Side-chain changes in a nanobody modeled against a Bacillus group-specific protein

Target, a group-specific protein from Bacillus (possibly one domain of it): MEHLEKVNRPQNLDEFIQQRCIVAIDKKIEAQLFYKACMKAFGLTKVSFIGTRTFYKNLKNMGLVLKKSNNNKIYIFGLTLK

Starting binder, a 124-residue nanobody (VHH): QVQLVESGGGLVQAGGSLTLSCVASGRTDSINAMGWFRQAPGKEREFVAAILRNGGNTNYADSVKGRFTISRDDAKNTVYLQMNSLKPEETAVYYCAATSRFVDLTNPGNYGYWGQGTQVTVSS

Backbone model:
């Protein structure tokens, strides 16, 4: 229900991961999909220069592994969306 | 509600090796990451290495990459720091730290739990 999502809106990446993600060794998610999900949850419009480059660096500083796959898409390992 | 106890510090000659251990107790299932920091006299506490609980991903300060290895034994709630090719400038008190949050692991301000520290002295 969208009302429940609105009531539980995360304020930062820590809250988003705690509320909206499954954290497990066998999970992965495309980084751009994850980025878009976070921006939507934060209520931000797209602003490309504050976006993926800085966002991916922040994920790496959080200890997450980002790797490019054979299809040239970047994946985040160890979590996915609920 | 988490206690951290470091061990394994001591005196070692330059070029030598040392393994630090950190045992976590209490509500350890809430921990997202554990890390090691060090503080030399007169300097600020600096990041050394961190490891995520889930996934086992590691992060290292540039100054220690290739020489230090962080690892964990989940059954013992213990994190290890293997330090090889030690240099005199790595003389410091080494601290174990833990956080339950998904945050920048290189920032000591993001860790809520700290050990008492273990002295590492690297003689020239």
């Amino acid at each position: 229900m969208e009302h429940l999502e609105k009531v539980n809106r995360p304020q930062n990446l820590d809250e988003f991961i705690q509320q909206r993600c499954i954290v497990a060794i066998d999970k992965k998610i495309e980084a751009q999909l994850f980025y878009k999900a976070c921006m939507k949850a934060f209520g931000l419009t797209k602003v490309s220069f504050i976006g993926t480059r800085t966002f991916y660096k922040n994920l790496k500083n959080m200890g997450l592994v980002l790797k490019k796959s054979n299809n040239n898409k970047i994946y985040i390992f160890g979590l996915t969306l609920k | 509600q988490v206690q951290l106890v470091e061990s394994g510090g001591g005196l070692v000659q330059a070029g030598g090796s040392l393994t630090l251990s950190c045992v976590a107790s209490g509500r350890t299932d809430s921990i997202n990451a554990m890390g090691w920091f060090r503080q030399a006299p007169g300097k600020e506490r600096e990041f050394v290495a961190a490891i995520l609980r889930n996934g086992g991903n590691t992060n290292y300060a540039d100054s220690v990459k290739g020489r230090f290895t962080i690892s964990r034994d989940d059954a013992k709630n213990t994190v290890y720091l293997q330090m090889n090719s030690l240099k005199p400038e790595e003389t410091a008190v080494y601290y174990c730290a833990a956080t339950s949050r998904f945050v920048d692991l290189t920032n000591p301000g993001n860790y809520g739990y700290w050990g008492q520290g273990t002295q590492v002295t690297v003689s020239s």

The site on the target comprises helical residues D14, I17, Q18, N61 and M62, strand residues V23, A24 and V65, and loop residues I25, G63, L64 and G78. Numbering is sequential along each chain and follows no antibody scheme. All complexes here are computer models, and every binding outcome is a prediction drawn from them, not a measurement.

The starting binder uses two loops. In CDR2, L52 rests on target G63, N54 lies against V23, and N57 hydrogen-bonds to the G63 backbone while touching V65. In CDR3, S100 and F102 make backbone hydrogen bonds to target Q18 and D14, respectively, and F102 also covers D14, I17, Q18 and V23. Binder R101 lies against D14, D104 meets N61, and L105 pairs its backbone with that of N61 while resting on M62. Each candidate is a change to the binder, compared with the baseline, the best design so far.

Candidate 1. The N54I change in CDR2 seems to help predicted binding. Asparagine contacts only target V23, whereas isoleucine reaches V23, A24 and I25. All three are nonpolar, so a hydrocarbon side chain probably suits them better than an amide, which prefers hydrogen-bonding partners. N54I joins the baseline.

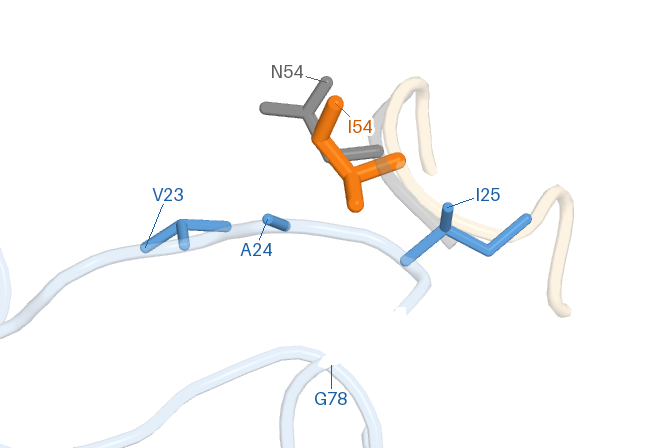
N54I beside target V23, A24, I25 and G78, with the old side chain gray, the new one orange and target residues blue. Only one of the repeated predictions is pictured each time, with dashes for its possible hydrogen bonds; some don't hold up in repeat predictions, and the text doesn't count them.

Candidate 2. S100D, in the binder's CDR3, is predicted to weaken binding. The hydrogen bond to target Q18 survives, as it uses the binder's backbone, and aspartate gains no contact. The contacts do not explain the loss, though a negative charge may be unwelcome near target D14. S100 stays.

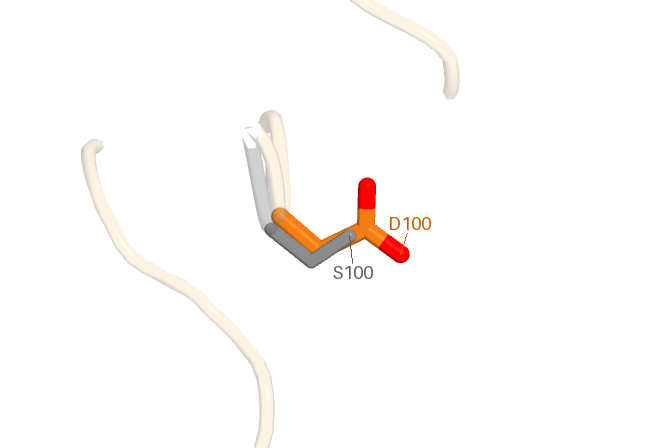
S100D, with no target residue close enough to be drawn.

Candidate 3. The V103Y variant is expected to be far less able to bind the target. This CDR3 valine only grazes target N61 and M62, yet with tyrosine the model finds no reliable placement for the binder. The large ring may not fit between the loop and the target, and the change is dropped.

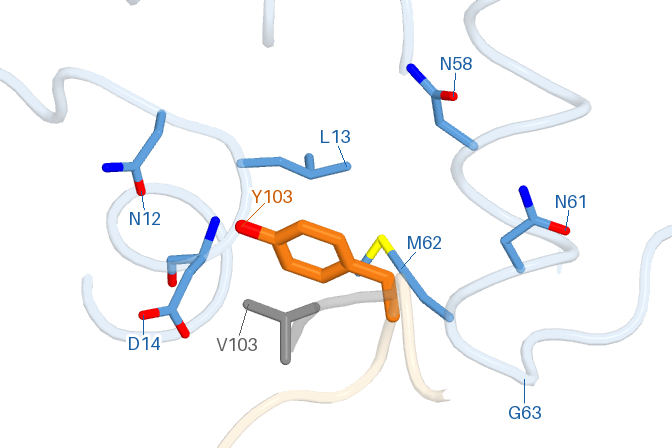
V103Y overlaid on the baseline pose, near target D14, N58, N61 and M62.

Candidate 4. With V103Q in place, the modeled binder engages the target less well than the baseline does. Glutamine keeps valine's light contacts with target N61 and M62 and also brushes D14. Its amide gains no hydrogen bond to them, which suggests that a compact nonpolar residue fits better here. V103 stays.

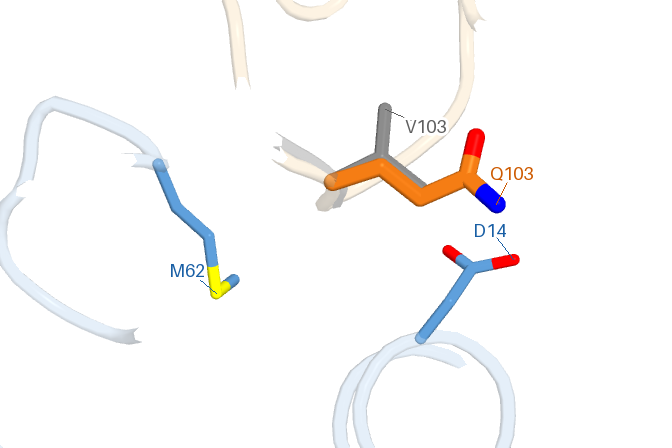
V103Q beside target D14 and M62.

Candidate 5. Against the target, the N59D variant is predicted to perform far worse than the baseline. The CDR2 asparagine lies at the edge of the interface, just reaching target K60 and N61. Aspartate might seem a natural partner for that lysine, but the complex can no longer be modeled with confidence. Such faint contacts do not explain so large a loss. N59 is retained.

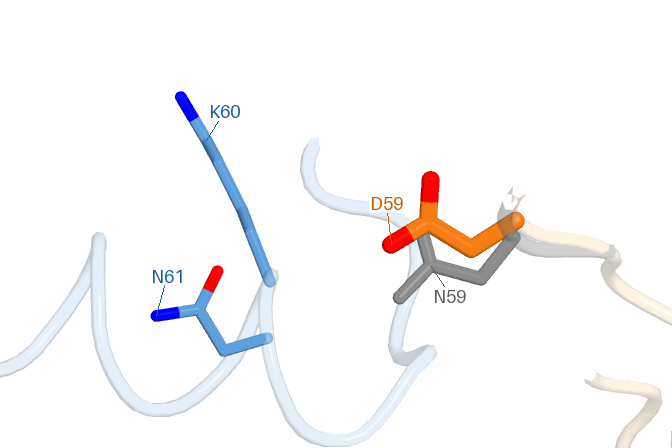
N59D overlaid on the baseline pose, near target K60 and N61.

Candidate 6. The I54T change seems to hurt in the model. Threonine contacts the same target residues as isoleucine: V23, A24 and I25. It has a similar branched shape but is smaller and carries a hydroxyl, so it probably buries less nonpolar surface against them. The baseline keeps I54.

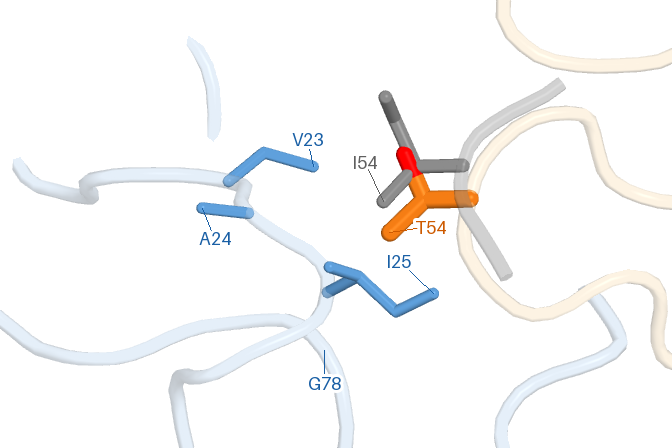
I54T beside target V23, A24, I25 and G78.

Candidate 7. F102M, in CDR3, greatly weakens predicted binding. Phenylalanine sits against target I17, Q18 and V23, with its backbone bonded to D14, while the methionine variant has no dependable pose. Both residues are hydrophobic, so this patch appears to need the breadth and rigidity of the ring. F102 remains.

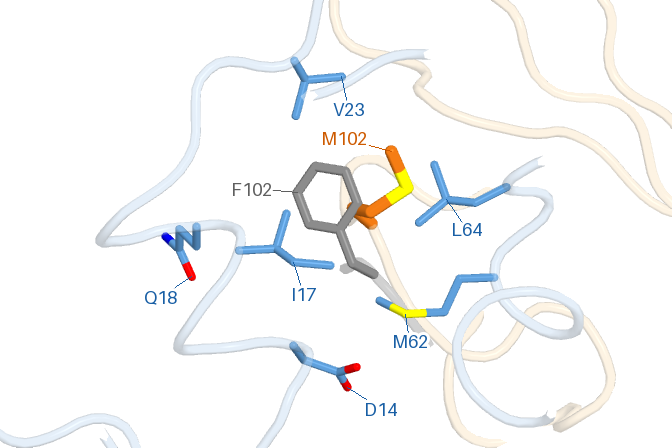
F102M among target D14, I17, Q18, V23, M62 and L64.

Candidate 8. The L105F variant is thought, from the model, to be much less able to bind. This CDR3 leucine rests on target M62 and makes a backbone-to-backbone hydrogen bond with N61. Phenylalanine contacts M62 and G63, but the hydrogen bond is gone. The bulkier ring may push the two backbones apart, at a cost the extra contact does not repay. L105 stays.

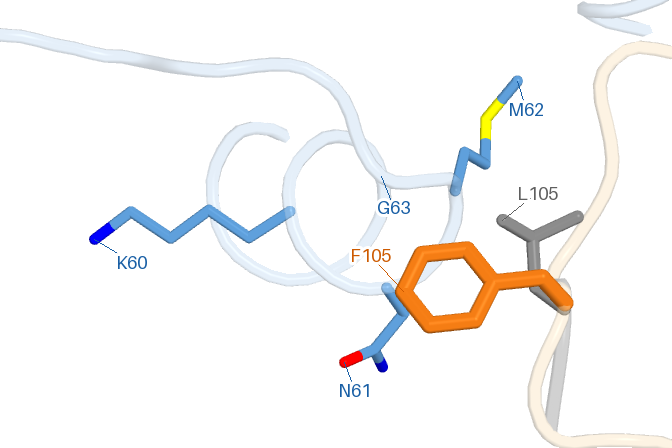
L105F beside target K60, N61, M62 and G63.

Candidate 9. With D104S in CDR3, the target is predicted to be engaged better than by the baseline. Aspartate presses against target N61, whereas serine only skims N61 and M62. A salt bridge that the baseline makes between binder R101 and target D14 is also lost, so the contacts do not account for the gain. One possibility is that serine avoids the cost of partly burying a charge. D104S is carried forward with N54I.

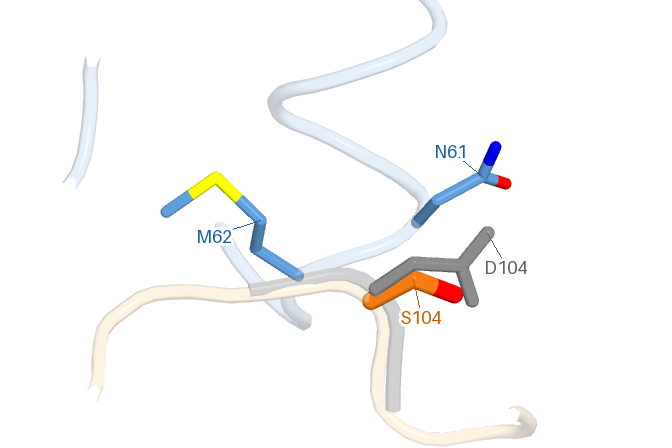
D104S beside target N61 and M62.

Candidate 10. The L52W variant performs far worse than the baseline in the prediction. The CDR2 leucine lies on target G63, and with tryptophan the binder's position becomes uncertain. Glycine has no side chain and allows a close approach, which the much larger indole ring probably obstructs. L52 is kept.

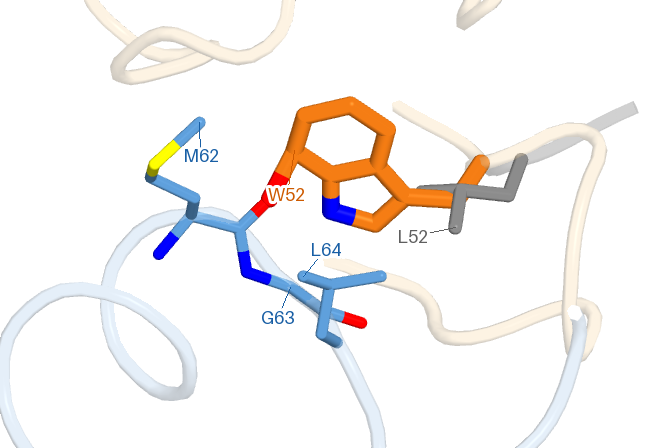
L52W beside target M62, G63 and L64.

Candidate 11. The L105R change seems to hurt predicted binding badly. Leucine's backbone bond to target N61 and its contact with M62 give way to a complex with no trustworthy arrangement. A long, charged side chain is likely a poor match for the nonpolar methionine. The baseline is unchanged.

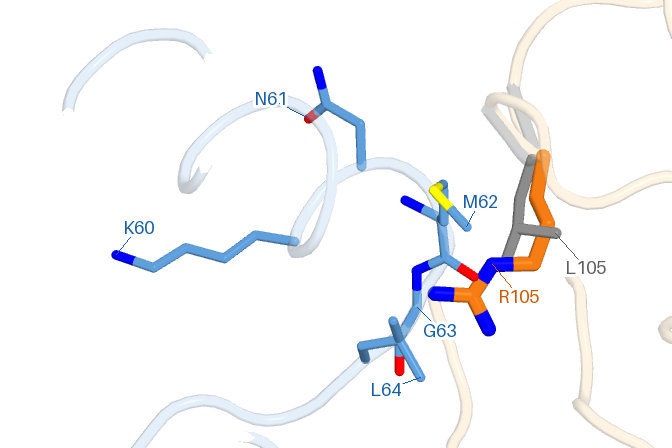
L105R overlaid on the baseline pose, near target N61, M62 and G63.

Candidate 12. L105H in the binder is predicted to weaken binding sharply. Histidine puts a polar ring where leucine meets target N61 and M62, and no convincing pose results. Together with the phenylalanine and arginine results, this suggests that the position needs both leucine's shape and its nonpolar character. Leucine stays.

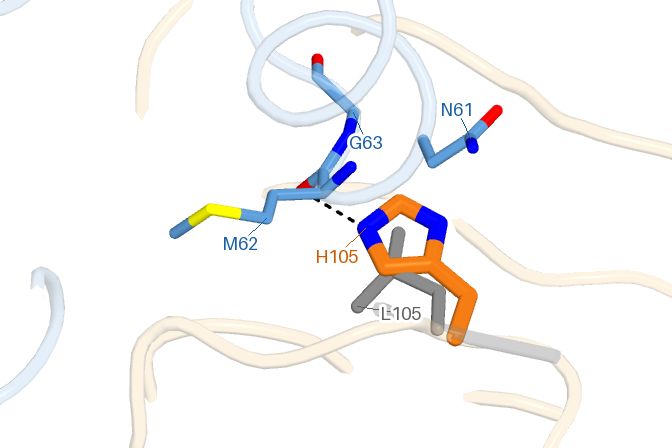
L105H beside target N61, M62 and G63.

Candidate 13. The R101N variant is expected to leave the binder far less able to bind. The CDR3 arginine still lies against target D14 in this baseline, although without the salt bridge, and the asparagine variant cannot be placed reliably. Arginine's reach, its positive charge or both may matter beside this acidic residue. R101 is retained.

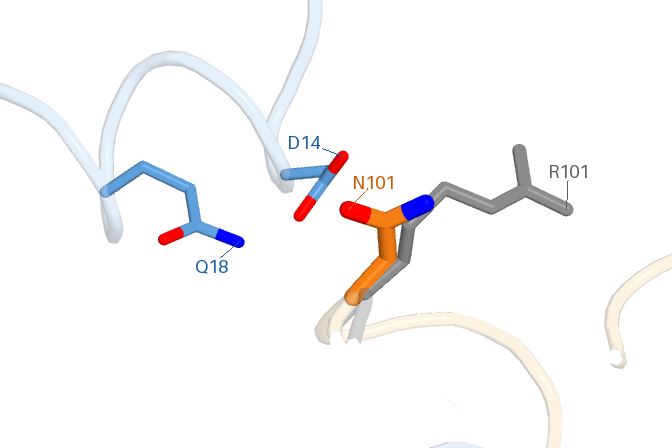
R101N overlaid on the baseline pose, near target D14 and Q18.

Candidate 14. With G55V in CDR2, the modeled binder engages the target better than the baseline does. Glycine makes only marginal contact with target I25. Valine settles against G78, while binder I54 gives up its contact with I25. The added nonpolar surface plausibly outweighs that loss, and replacing glycine may also stiffen the loop. The baseline becomes N54I+G55V+D104S.

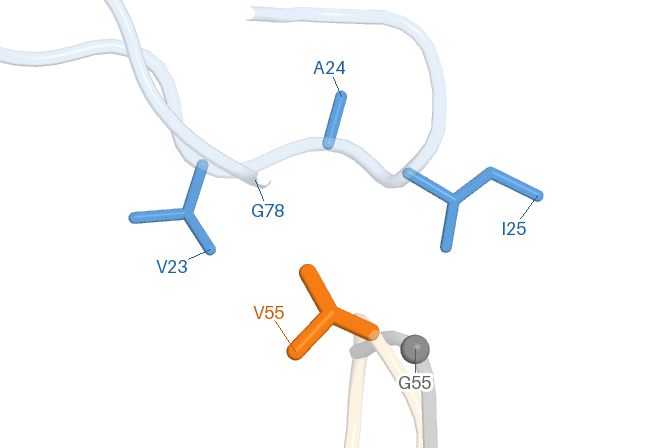
G55V beside target V23, A24, I25 and G78.

Candidate 15. Against the target, the N57K variant is computed to perform far worse than the baseline. The CDR2 asparagine hydrogen-bonds to the backbone of target G63. Lysine lies against V65 instead, and binder V55 loses its contact with G78. The short amide appears to hold the loop in position in a way that a long, flexible lysine cannot. N57 stays.

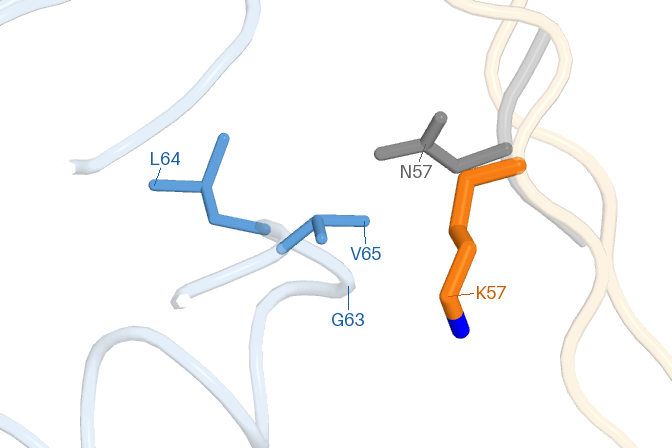
N57K beside target G63, L64 and V65.

Candidate 16. The V103P change seems to hurt greatly in the prediction. Valine's slight contacts with target N61 and M62 are replaced by an unresolved pose. Proline is also compact and nonpolar, but it restricts the backbone and removes its NH group. It may therefore distort the stretch of CDR3 that presents F102 and L105. The change is dropped.

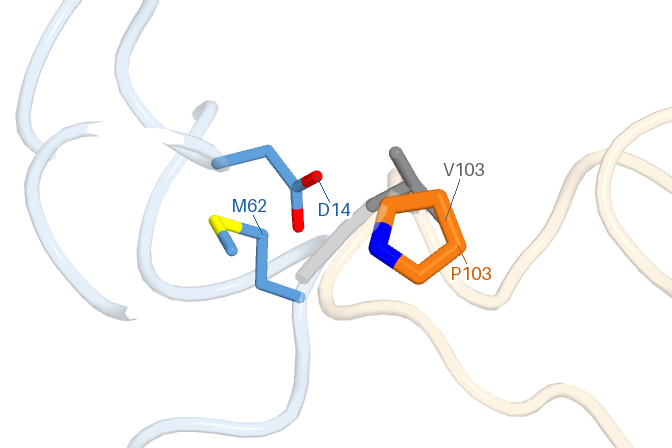
V103P beside target D14 and M62.

Candidate 17. I54M in the binder leaves predicted binding about as it is. Methionine rests on target V23, as isoleucine does in this baseline, and binder V55 picks up a contact with A24. A nonpolar chain of similar size appears to serve equally well, branched or not. With no clear gain, I54 is kept.

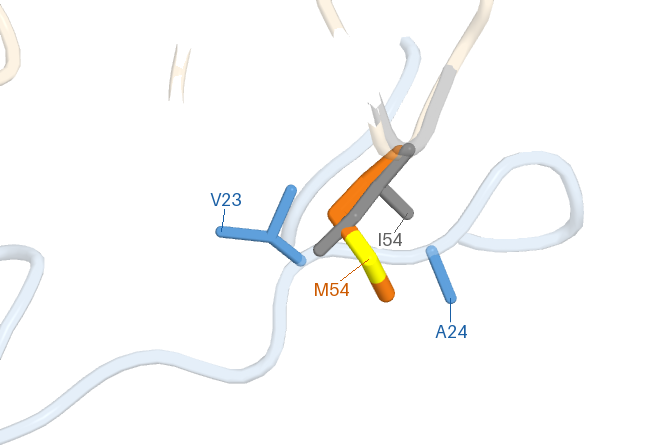
I54M beside target V23 and A24.

Candidate 18. The V103Y variant, now built on a baseline that includes G55V and D104S, is again predicted to be far less able to bind. Valine still only grazes target N61 and M62, and tyrosine again yields no reliable complex. Shrinking the neighboring residue 104 evidently does not make the ring acceptable. V103 remains.

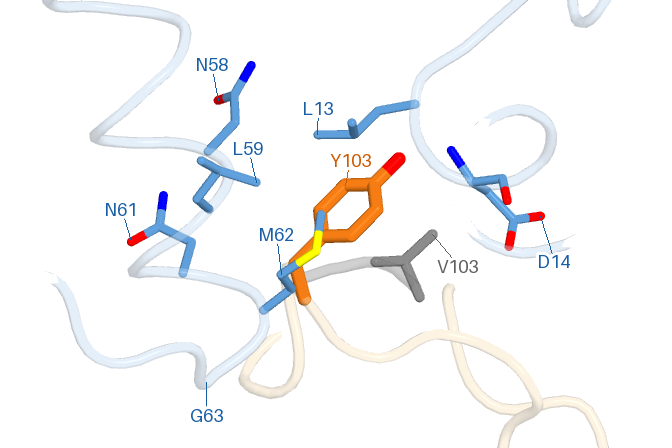
V103Y overlaid on the baseline pose, near target D14, N58, N61 and M62.

Candidate 19. With I54F in place, the target is expected to be engaged less well than by the baseline. Phenylalanine contacts target V23, just as isoleucine does, and reaches nothing new. Since methionine is tolerated while asparagine and threonine fare worse, the position seems to prefer a medium-sized nonpolar chain to either a polar group or a ring. I54 stays.

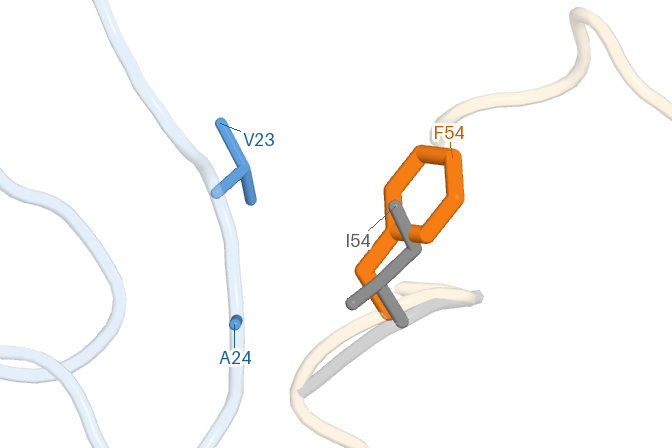
I54F beside target V23 and A24.

The best design overall is N54I+G55V+D104S. It is predicted to bind far better than the starting nanobody, and its interface is modeled with confidence.

Final binder: QVQLVESGGGLVQAGGSLTLSCVASGRTDSINAMGWFRQAPGKEREFVAAILRIVGNTNYADSVKGRFTISRDDAKNTVYLQMNSLKPEETAVYYCAATSRFVSLTNPGNYGYWGQGTQVTVSS

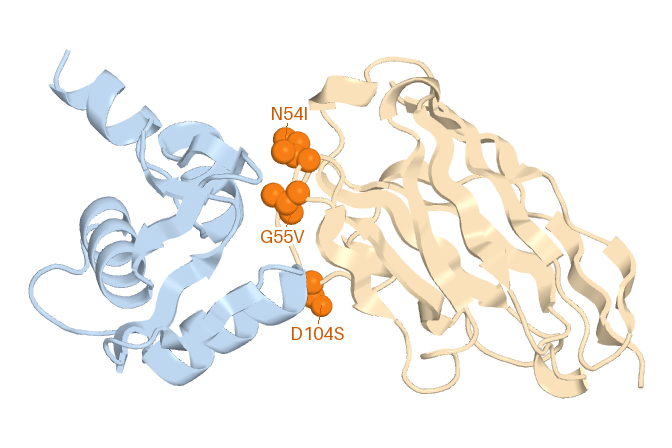
The whole final complex, with the target pale blue, the binder pale orange and the side chains that differ from the start as orange spheres.

For this target, the predictions favor a binder that combines closely fitted nonpolar side chains with hydrogen bonds involving the backbone. In CDR3, the aromatic F102 covers target I17, Q18, V23 and M62, and L105 rests on M62. The backbones of binder S100, F102 and L105 bond to target Q18, D14 and N61, respectively. Arginine is favored at 101, beside target D14, with valine at 103 and a small, neutral serine at 104.

In CDR2, the predictions favor leucine at 52 over target G63, isoleucine or methionine at 54 against V23, valine at 55 against G78, and asparagine at 57 for its bond to the G63 backbone. They disfavor aromatic rings at binder positions 52, 54, 103 and 105, aspartate at 59, 100 and 104, and long positive side chains at 57 and 105. Polar residues at 54 and 103, proline at 103 and loss of the ring at 102 also fare poorly. Even lightly contacting residues such as N59 and V103 deserve caution, since changing them can bring large predicted losses.